# Fitting an antibody Fv to a putative sensory transduction regulator

The surface this antibody covers is a stretch of β-strands and flanking loops on a putative sensory transduction regulator from Haloactinopolyspora alba. It mixes aromatic and aliphatic side chains with exposed backbone and several acidic residues.

Target: MDADYTVEGGDVYGRWEQGIFQFSDLGERDAEPVLQVHGTWELVLPEDAYPQAALFCNEWNAVNAWPKAYAQIEEVEHVVGIFGETTVDLTAAPTAEQVELVVSQGIGTALLLFDAAAEAFPDARAIE

Starting Fv: VH: EVQLVESGGGLVQPGGSLRLSCAASGFNISNYNIHWVRQAPGKGLEWVGLIEVSNGRTIYDPKFQDRATISADNSKNTAYLQMNSLRAEDTAVYYCAREFMYIIKYWGQGTLVTVSS VL: DIQMTQSPSSLSASVGDRVTITCRASRDLRGMVNWYQQKPGKAPKVLIYYADRVLEGVPSRFSGSGSGTDYTLTISSLQPEDFATYYCLQSVQPPQTFGQGTKVEIK

A model of the two together, with the target as the first chain:
């Protein structure tokens, strides 16, 4: 697995074939160690496709354990994005190997979501 | 139309402070990340930092962290860069920019700060 | 900090020439590289994002490529309006860092 995760200040980002992933240690703000793997599909939909995108994400979540899928309107850009997010509480002080597995699963399942989105929305396009 | 306009530049003495404004129109800054980037005359671009306006989180290049503060005022739809302890090497055009999908994409026109005695 | 070494720092080329500008990073960038064009007196404008994606409206003669630590911007047939300075930017992690720039002059 070629995921790169380092603890250096700020979040870490990486590009995969269908999307961009952000890796965050959210616990630095409040309390407990919380890892987030947040995937952004690189394609977007027209703003008026939001109901269909939301339904697609809801159906994904109904049959898949990971990732949490959601759609969001970018009102200024007039587009709809699709996202896949895995958030894990790591209070039990996981090993580096356990962290790597969570990251790999978060990436892998979001890439499957994005493949499904591309099939469901063949008219999706690159950002302008 | 999306637009960012910087202001507050000008002549400042060494050791002084500046506060630059980044007024946004065509979008609500509260939903976006706003970056500050500077460029000394004849030189390259240098990233200063950002604010995630939605939650107030700021991230700085360490070389500025002890003397720079980035903030935002949602009621004025404006982001700010405050810099203290200015030196001659801080002379630059200062840009603000809005991120979209992790891309620093929409830039203002820049405002010139000259640090000179 | 991630060091970004851009080469060449300047070049002169004729209209129609193929121009190649490279960025080398001190660590794997995972494709998180954007390329900017800046004309004198103007703010930078993004041309290429995520290493190889071309923004809508950018002429097709511009392309990006690369992986790992090595990334390239190519102008396949240089035009007079391409006189500018070009920058790469890594957005893998803060502080985001620019290459030092490549000034392209048309001869």
């Amino acid at each position: 697995m070629d995921a790169d995760y380092t603890v250096e200040g700020g979040d870490v980002y990486g590009r995969w074939e269908q999307g961009i992933f952000q890796f965050s240690d959210l616990g630095e703000r409040d309390a407990e160690p919380v890892l987030q793997v947040h995937g952004t599909w690189e394609l977007v939909l027209p703003e008026d496709a939001y109901p269909q995108a939301a339904l697609f994400c809801n159906e994904w979540n109904a049959v898949n354990a990971w990732p949490k899928a959601y759609a969001q309107i970018e009102e200024v850009e007039h587009v709809v994005g699709i996202f896949g997010e895995t958030t894990v509480d790591l209070t039990a002080a996981p090993t580096a190997e356990q962290v790597e597995l969570v990251v790999s699963q978060g990436i892998g399942t979001a890439l499957l979501l994005f493949d499904a989105a591309a099939e469901a929305f063949p008219d999706a396009r690159a950002i302008e | 139309e999306v637009q960012l306009v910087e202001s507050g530049g000008g002549l400042v003495q060494p050791g002084g402070s500046l506060r630059l404004s980044c007024a946004a129109s065509g979008f609500n800054i509260s939903n976006y990340n706003i970056h500050w980037v500077r460029q000394a005359p004849g030189k390259g671009l240098e990233w200063v930092g950002l604010i995630e306006v939605s939650n107030g989180r700021t991230i700085y290049d360490p070389k500025f962290q002890d003397r720079a503060t980035i903030s935002a005022d949602n009621s004025k739809n404006t982001a700010y860069l405050q810099m203290n302890s200015l030196r001659a090497e801080d002379t630059a055009v200062y840009y603000c920019a809005r991120e979209f999908m992790y891309i620093i994409k929409y830039w203002g026109q820049g405002t010139l700060v000259t640090v000179s005695s | 900090d991630i060091q970004m070494t851009q080469s060449p720092s300047s070049l002169s080329a004729s209209v129609g020439d193929r121009v190649t500008i490279t960025c080398r990073a001190s660590r794997d960038l995972r494709g998180m590289v954007n390329w900017y064009q800046q004309k004198p007196g103007k703010a930078p404008k993004v041309l290429i994002y995520y290493a190889d994606r071309v923004l809508e409206g950018v002429p097709s003669r511009f392309s990006g490529s690369g992986s790992g630590t090595d990334y390239t911007l190519t102008i396949s047939s240089l035009q007079p309006e391409d006189f500018a300075t070009y920058y790469c930017l890594q957005s893998v992690q803060p502080p985001q860092t620019f290459g030092q720039g490549t000034k392209v002059e048309i001869k």

Binder residues carry H: for the heavy chain or L: for the light chain, target residues have no prefix, and numbering is sequential along each chain. All structures and binding effects here are model predictions, so experiments might show something different.

Each step makes one substitution in the parent sequence, the best design so far.

## Step 1: H:Y102P

In CDR-H3, H:Y102 rests against Y13, I20 and Q22 and hydrogen-bonds to Q22 and T40. With proline in its place, the complex is predicted to stay about as stable as before, and the parent sequence stands.

Proline touches only Y13. Elsewhere, some packing is lost, while H:I59 meets G9 and L:Y49 bonds to the I127 backbone. These gains may offset the missing ring.

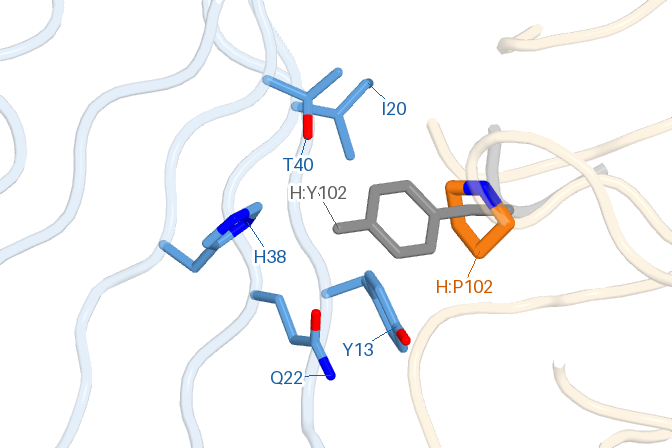
H:Y102P beside Y13, I20, Q22 and T40, with the old side chain gray, the new one orange and target residues blue. Throughout, dashed lines are the polar contacts of just the one model drawn; the description keeps to bonds found in a majority of the models.

## Step 2: H:Y32F

H:Y32 in CDR-H1 touches E74 and V76 and hydrogen-bonds to E74. If we introduce phenylalanine, what we see is steady predicted binding, so tyrosine stays.

The ring still meets E74 but gives up the hydrogen bond and the V76 contact, suggesting that neither contributes much.

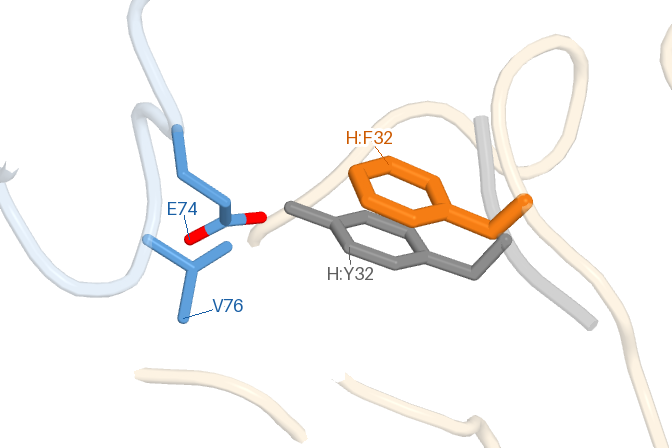
H:Y32F with target residues E74 and V76.

## Step 3: L:R30M

L:R30 in CDR-L1 lies against G14 and W16 and bonds to the R15 backbone through its own backbone and side chain. Note that methionine leaves predicted affinity about as it is, and is not adopted.

The packing and the bond between backbones survive. These appear to matter more than arginine's charged tip.

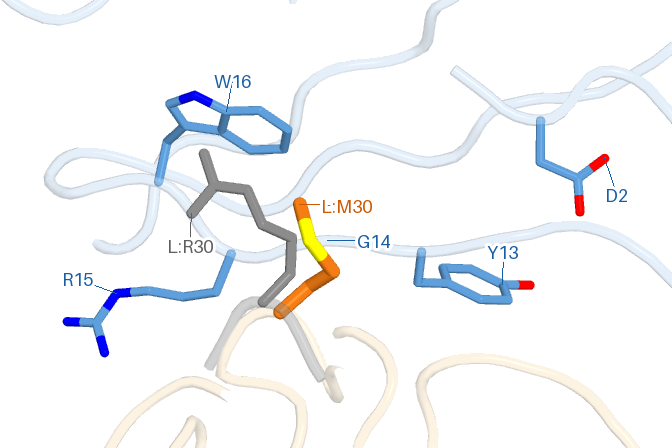
L:R30M near G14, R15 and W16.

## Step 4: H:M101K

H:M101 in CDR-H3 contacts E42 and I127. After a change to lysine, the modelled complex holds much as before, and methionine remains.

Lysine touches V44 and I127, L:Y49 gains a bond to the I127 backbone, and H:F27 leaves V76. No salt bridge forms, which may be why the added charge brings no clear benefit.

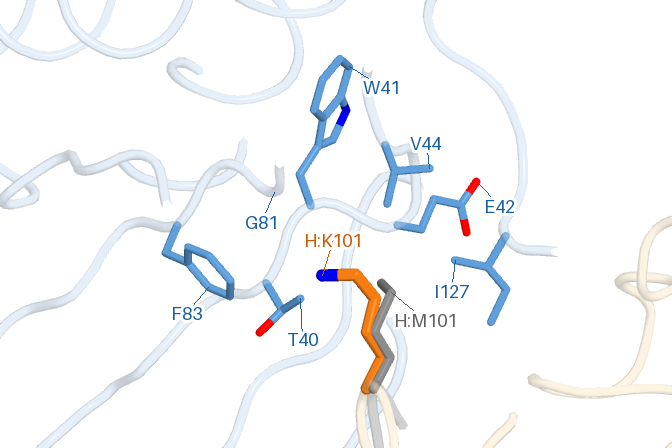
H:M101K among E42, V44 and I127.

## Step 5: L:Y49I

The framework residue L:Y49 leans on I127. If we introduce isoleucine, the prediction is looser binding, so we keep tyrosine.

Isoleucine still reaches I127, but H:Y102 loses its bond to Q22, H:M101 its contact with E42, and H:Y106 its packing against E77. The tyrosine ring may therefore help position CDR-H3.

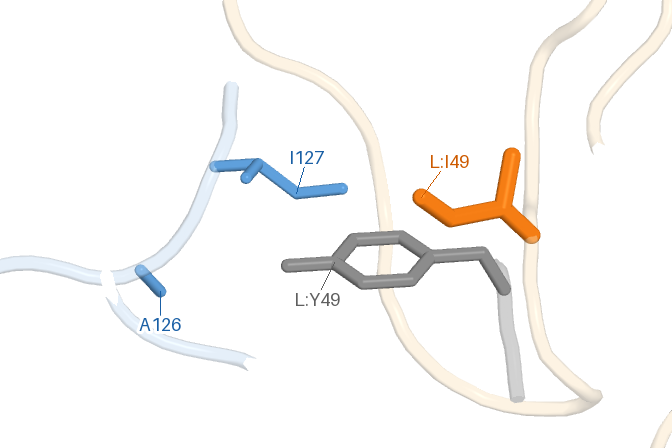
L:Y49I next to A126 and I127.

## Step 6: H:F100H

H:F100 in CDR-H3 sits against E74, E77 and I127. Histidine here leaves computed affinity essentially unchanged, and the parent sequence stays.

The new ring retains E77 and I127 and hydrogen-bonds to E74. Among other shifts, H:Y32 loses its own bond to E74, so the exchange plausibly evens out.

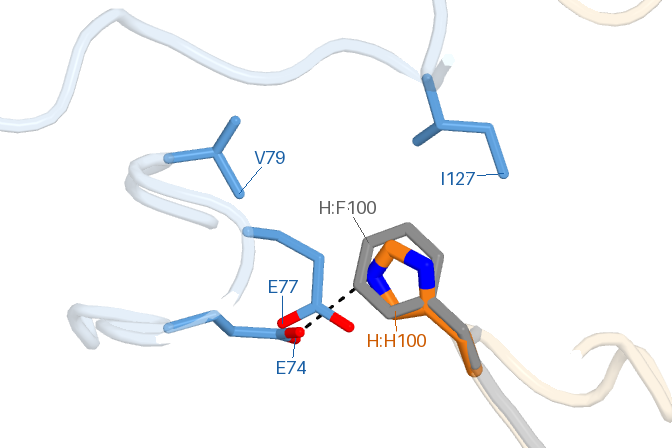
H:F100H with E74, E77 and I127.

## Step 7: H:F100K

Lysine now replaces the same phenylalanine between E74, E77 and I127. Owing to this substitution, the predicted complex weakens greatly, and lysine is rejected.

No reliable binding pose emerges, so there are no new contacts to interpret. Since histidine is tolerated, the site probably prefers a flat ring to a flexible charged chain, despite the nearby glutamates.

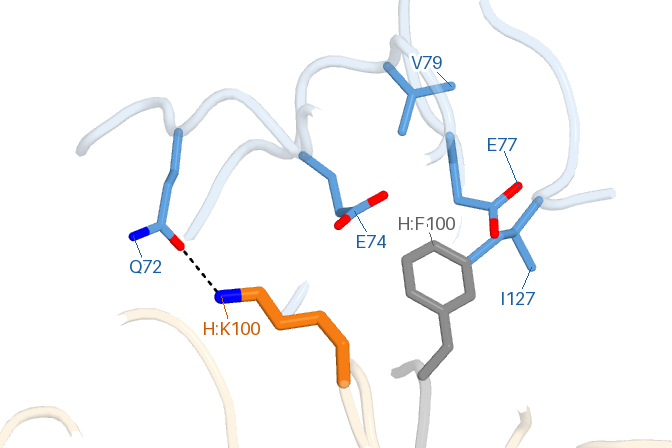
H:F100K shown with E74, E77, V79 and I127.

## Step 8: L:R30G

Glycine removes the side chain of L:R30, which covers G14 and W16 and bonds to the R15 backbone. If we make this change, we can expect looser binding, so arginine stays.

Only a glancing contact with R15 remains. Compared with methionine, glycine offers no side chain to pack and frees the backbone, which likely unsettles the pairing with the target strand.

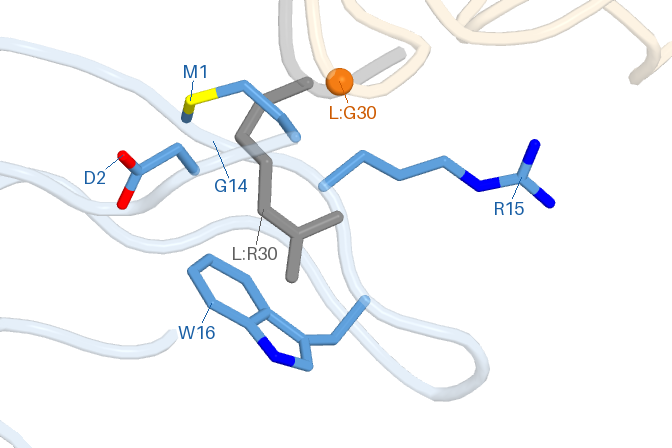
L:R30G beside G14, R15 and W16.

## Step 9: L:V92Q

L:V92 in CDR-L3 hydrogen-bonds to Y13, backbone to backbone. Note that glutamine here improves predicted affinity for the target, and L:V92Q enters the parent sequence.

The same bond persists and no new contact appears at this step, so the contacts do not explain the gain.

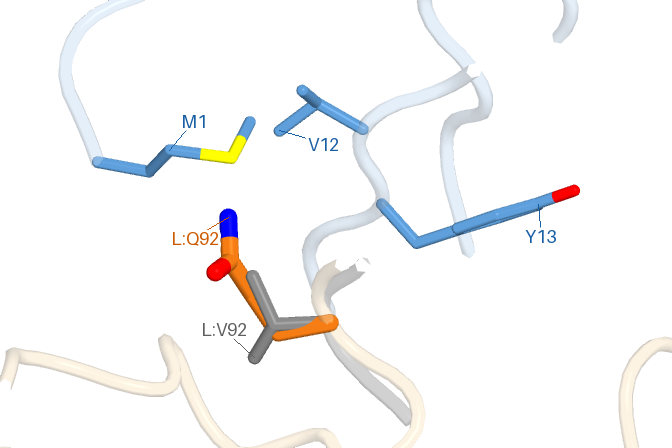
L:V92Q near V12 and Y13.

## Step 10: L:S91M

The neighbouring L:S91 only grazes Y13. Owing to its replacement by methionine, the modelled complex weakens, and serine is retained.

Methionine engages Y13 no better. Elsewhere, H:Y102 loses a bond to target H38, although other contacts form, including a salt bridge from H:K105 to E77. The larger side chain may disturb nearby loops, but the cause is unclear.

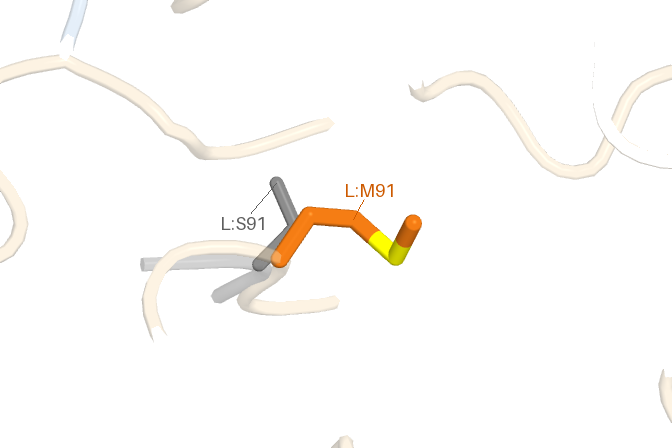
L:S91M, with no target residue close enough to be drawn.

## Step 11: H:F100Y

Tyrosine adds a hydroxyl to the H:F100 ring, which contacts E74, E77 and I127. If we introduce it, what we see is tighter predicted binding. H:F100Y joins L:V92Q in the parent sequence.

The ring keeps the same partners, while packing of H:Y106 against E77 and of L:Q93 against V12 is lost. These contacts do not account for the improvement, though a ring with a polar tip may suit the acidic surroundings.

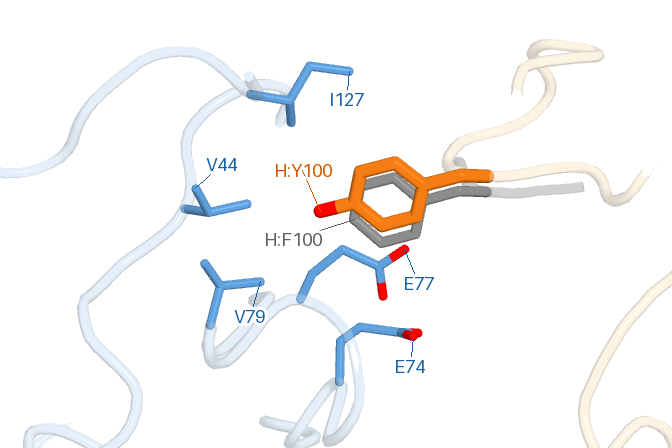
H:F100Y among V44, E74, E77 and I127.

## Step 12: H:R98H

H:R98, at the base of CDR-H3, forms a salt bridge with E77. With histidine instead, the complex is computed to be about as strong as before, so arginine remains.

Histidine settles against V76, H:Y32 also engages V76, and H:N28 bonds to E75. This may compensate for losing the salt bridge and the bond from H:Y102 to T40.

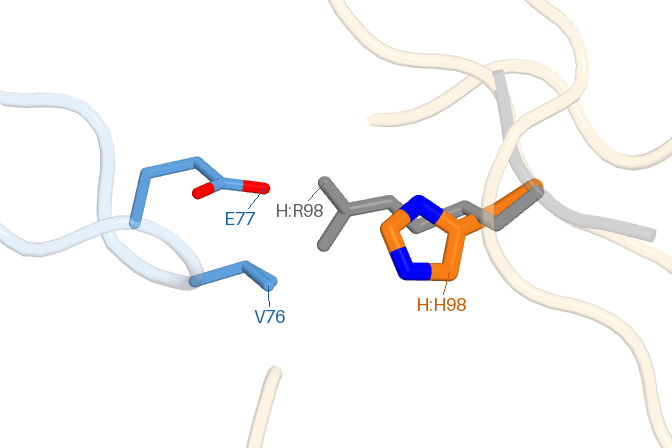
H:R98H next to V76 and E77.

## Step 13: H:M101R

In the current parent sequence, H:M101 touches T40, E42 and I127. Arginine at this position improves predicted affinity, and H:M101R is carried forward.

It forms a salt bridge with E74 and a hydrogen bond to the W41 backbone. E74 also trades its bond with H:Y32 for one with H:Y100, and L:R53 gains packing against E42. Arginine's broad guanidinium group seems able to link partners that lysine did not, although lysine was tried in an earlier parent sequence.

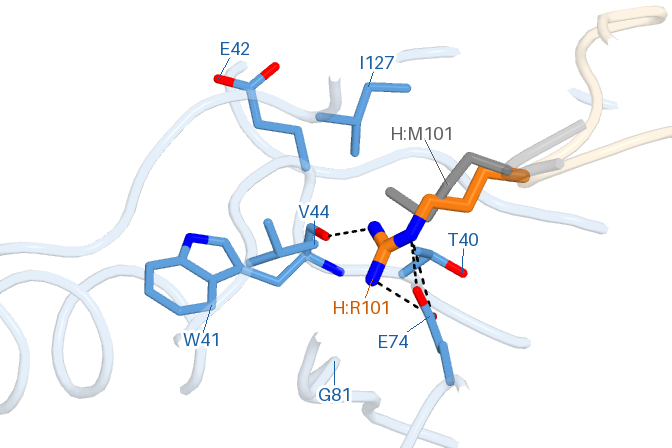
H:M101R with T40, W41, E42 and E74.

## Step 14: H:Y102W

H:Y102 still lies against Y13, I20 and Q22, bonding to Q22 and T40. If we introduce tryptophan, the model shows looser binding, so tyrosine is kept.

Tryptophan contacts Y13, I20 and T40 without those hydrogen bonds. Proline also lacked them at no clear cost, so a poor fit of the bulkier ring is the likelier explanation.

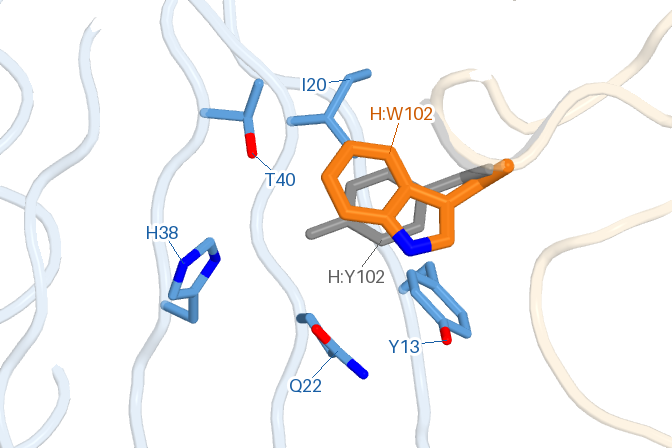
H:Y102W beside Y13, I20, Q22 and T40.

## Step 15: L:Y50K

L:Y50 in CDR-L2 rests on I20, and its backbone bonds to R15. Note that lysine sharply weakens predicted affinity, and it is discarded.

Lysine touches R15 and I20, bonds to the W16 and G19 backbones and forms a salt bridge with E42, while L:R53 loses its packing there. It also brings a positive charge close to R15. That repulsion and the missing ring probably outweigh the new contacts.

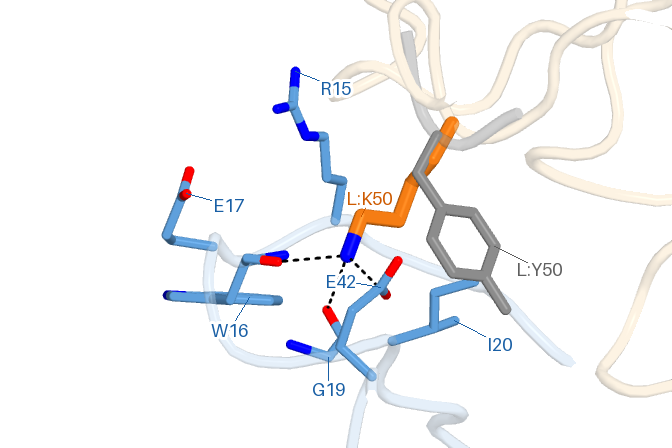
L:Y50K among R15, W16, G19, I20 and E42.

## The resulting design

The best design carries L:V92Q, H:F100Y and H:M101R, and is predicted to bind far better than the starting Fv, with a confidently modelled interface. In this model, L:Q92 also makes an additional hydrogen bond to the Y13 backbone, a possible clue to its benefit.

Final Fv: VH: EVQLVESGGGLVQPGGSLRLSCAASGFNISNYNIHWVRQAPGKGLEWVGLIEVSNGRTIYDPKFQDRATISADNSKNTAYLQMNSLRAEDTAVYYCAREYRYIIKYWGQGTLVTVSS VL: DIQMTQSPSSLSASVGDRVTITCRASRDLRGMVNWYQQKPGKAPKVLIYYADRVLEGVPSRFSGSGSGTDYTLTISSLQPEDFATYYCLQSQQPPQTFGQGTKVEIK

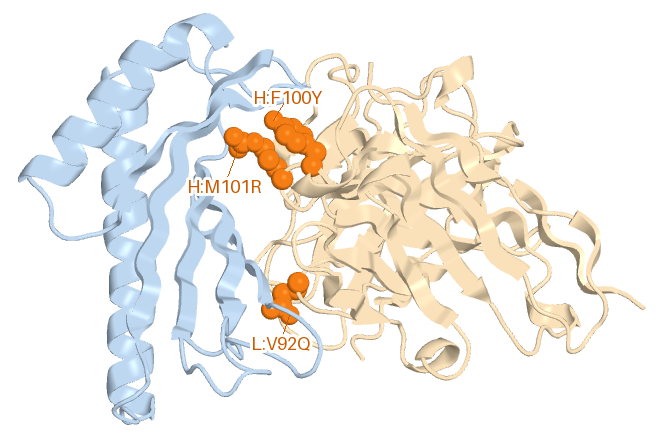
The whole final complex, with the target pale blue, the binder pale orange and side chains that differ from the start as orange spheres.

## What this target wants from a binder

At the acidic patch around E74 and E77, the predictions favor a ring at H:100, with tyrosine the best of those tried, beside an arginine at H:101 that reaches E74 and the W41 backbone. Positive charge alone seems insufficient, since lysine is predicted to be neutral at H:101 and very costly at H:100.

Along the strand from Y13 to W16, they favor backbone pairing through L:30 and L:92, with a long side chain such as arginine or methionine at the first and glutamine at the second. They also favor keeping tyrosine at L:49 against I127 and at L:50 against I20.

H:32 and H:98 tolerate the substitutions tried, and H:102 accepts proline as well as tyrosine. The predictions advise against glycine at L:30, extra bulk at L:91 or H:102, and a lysine at L:50 next to the target's R15.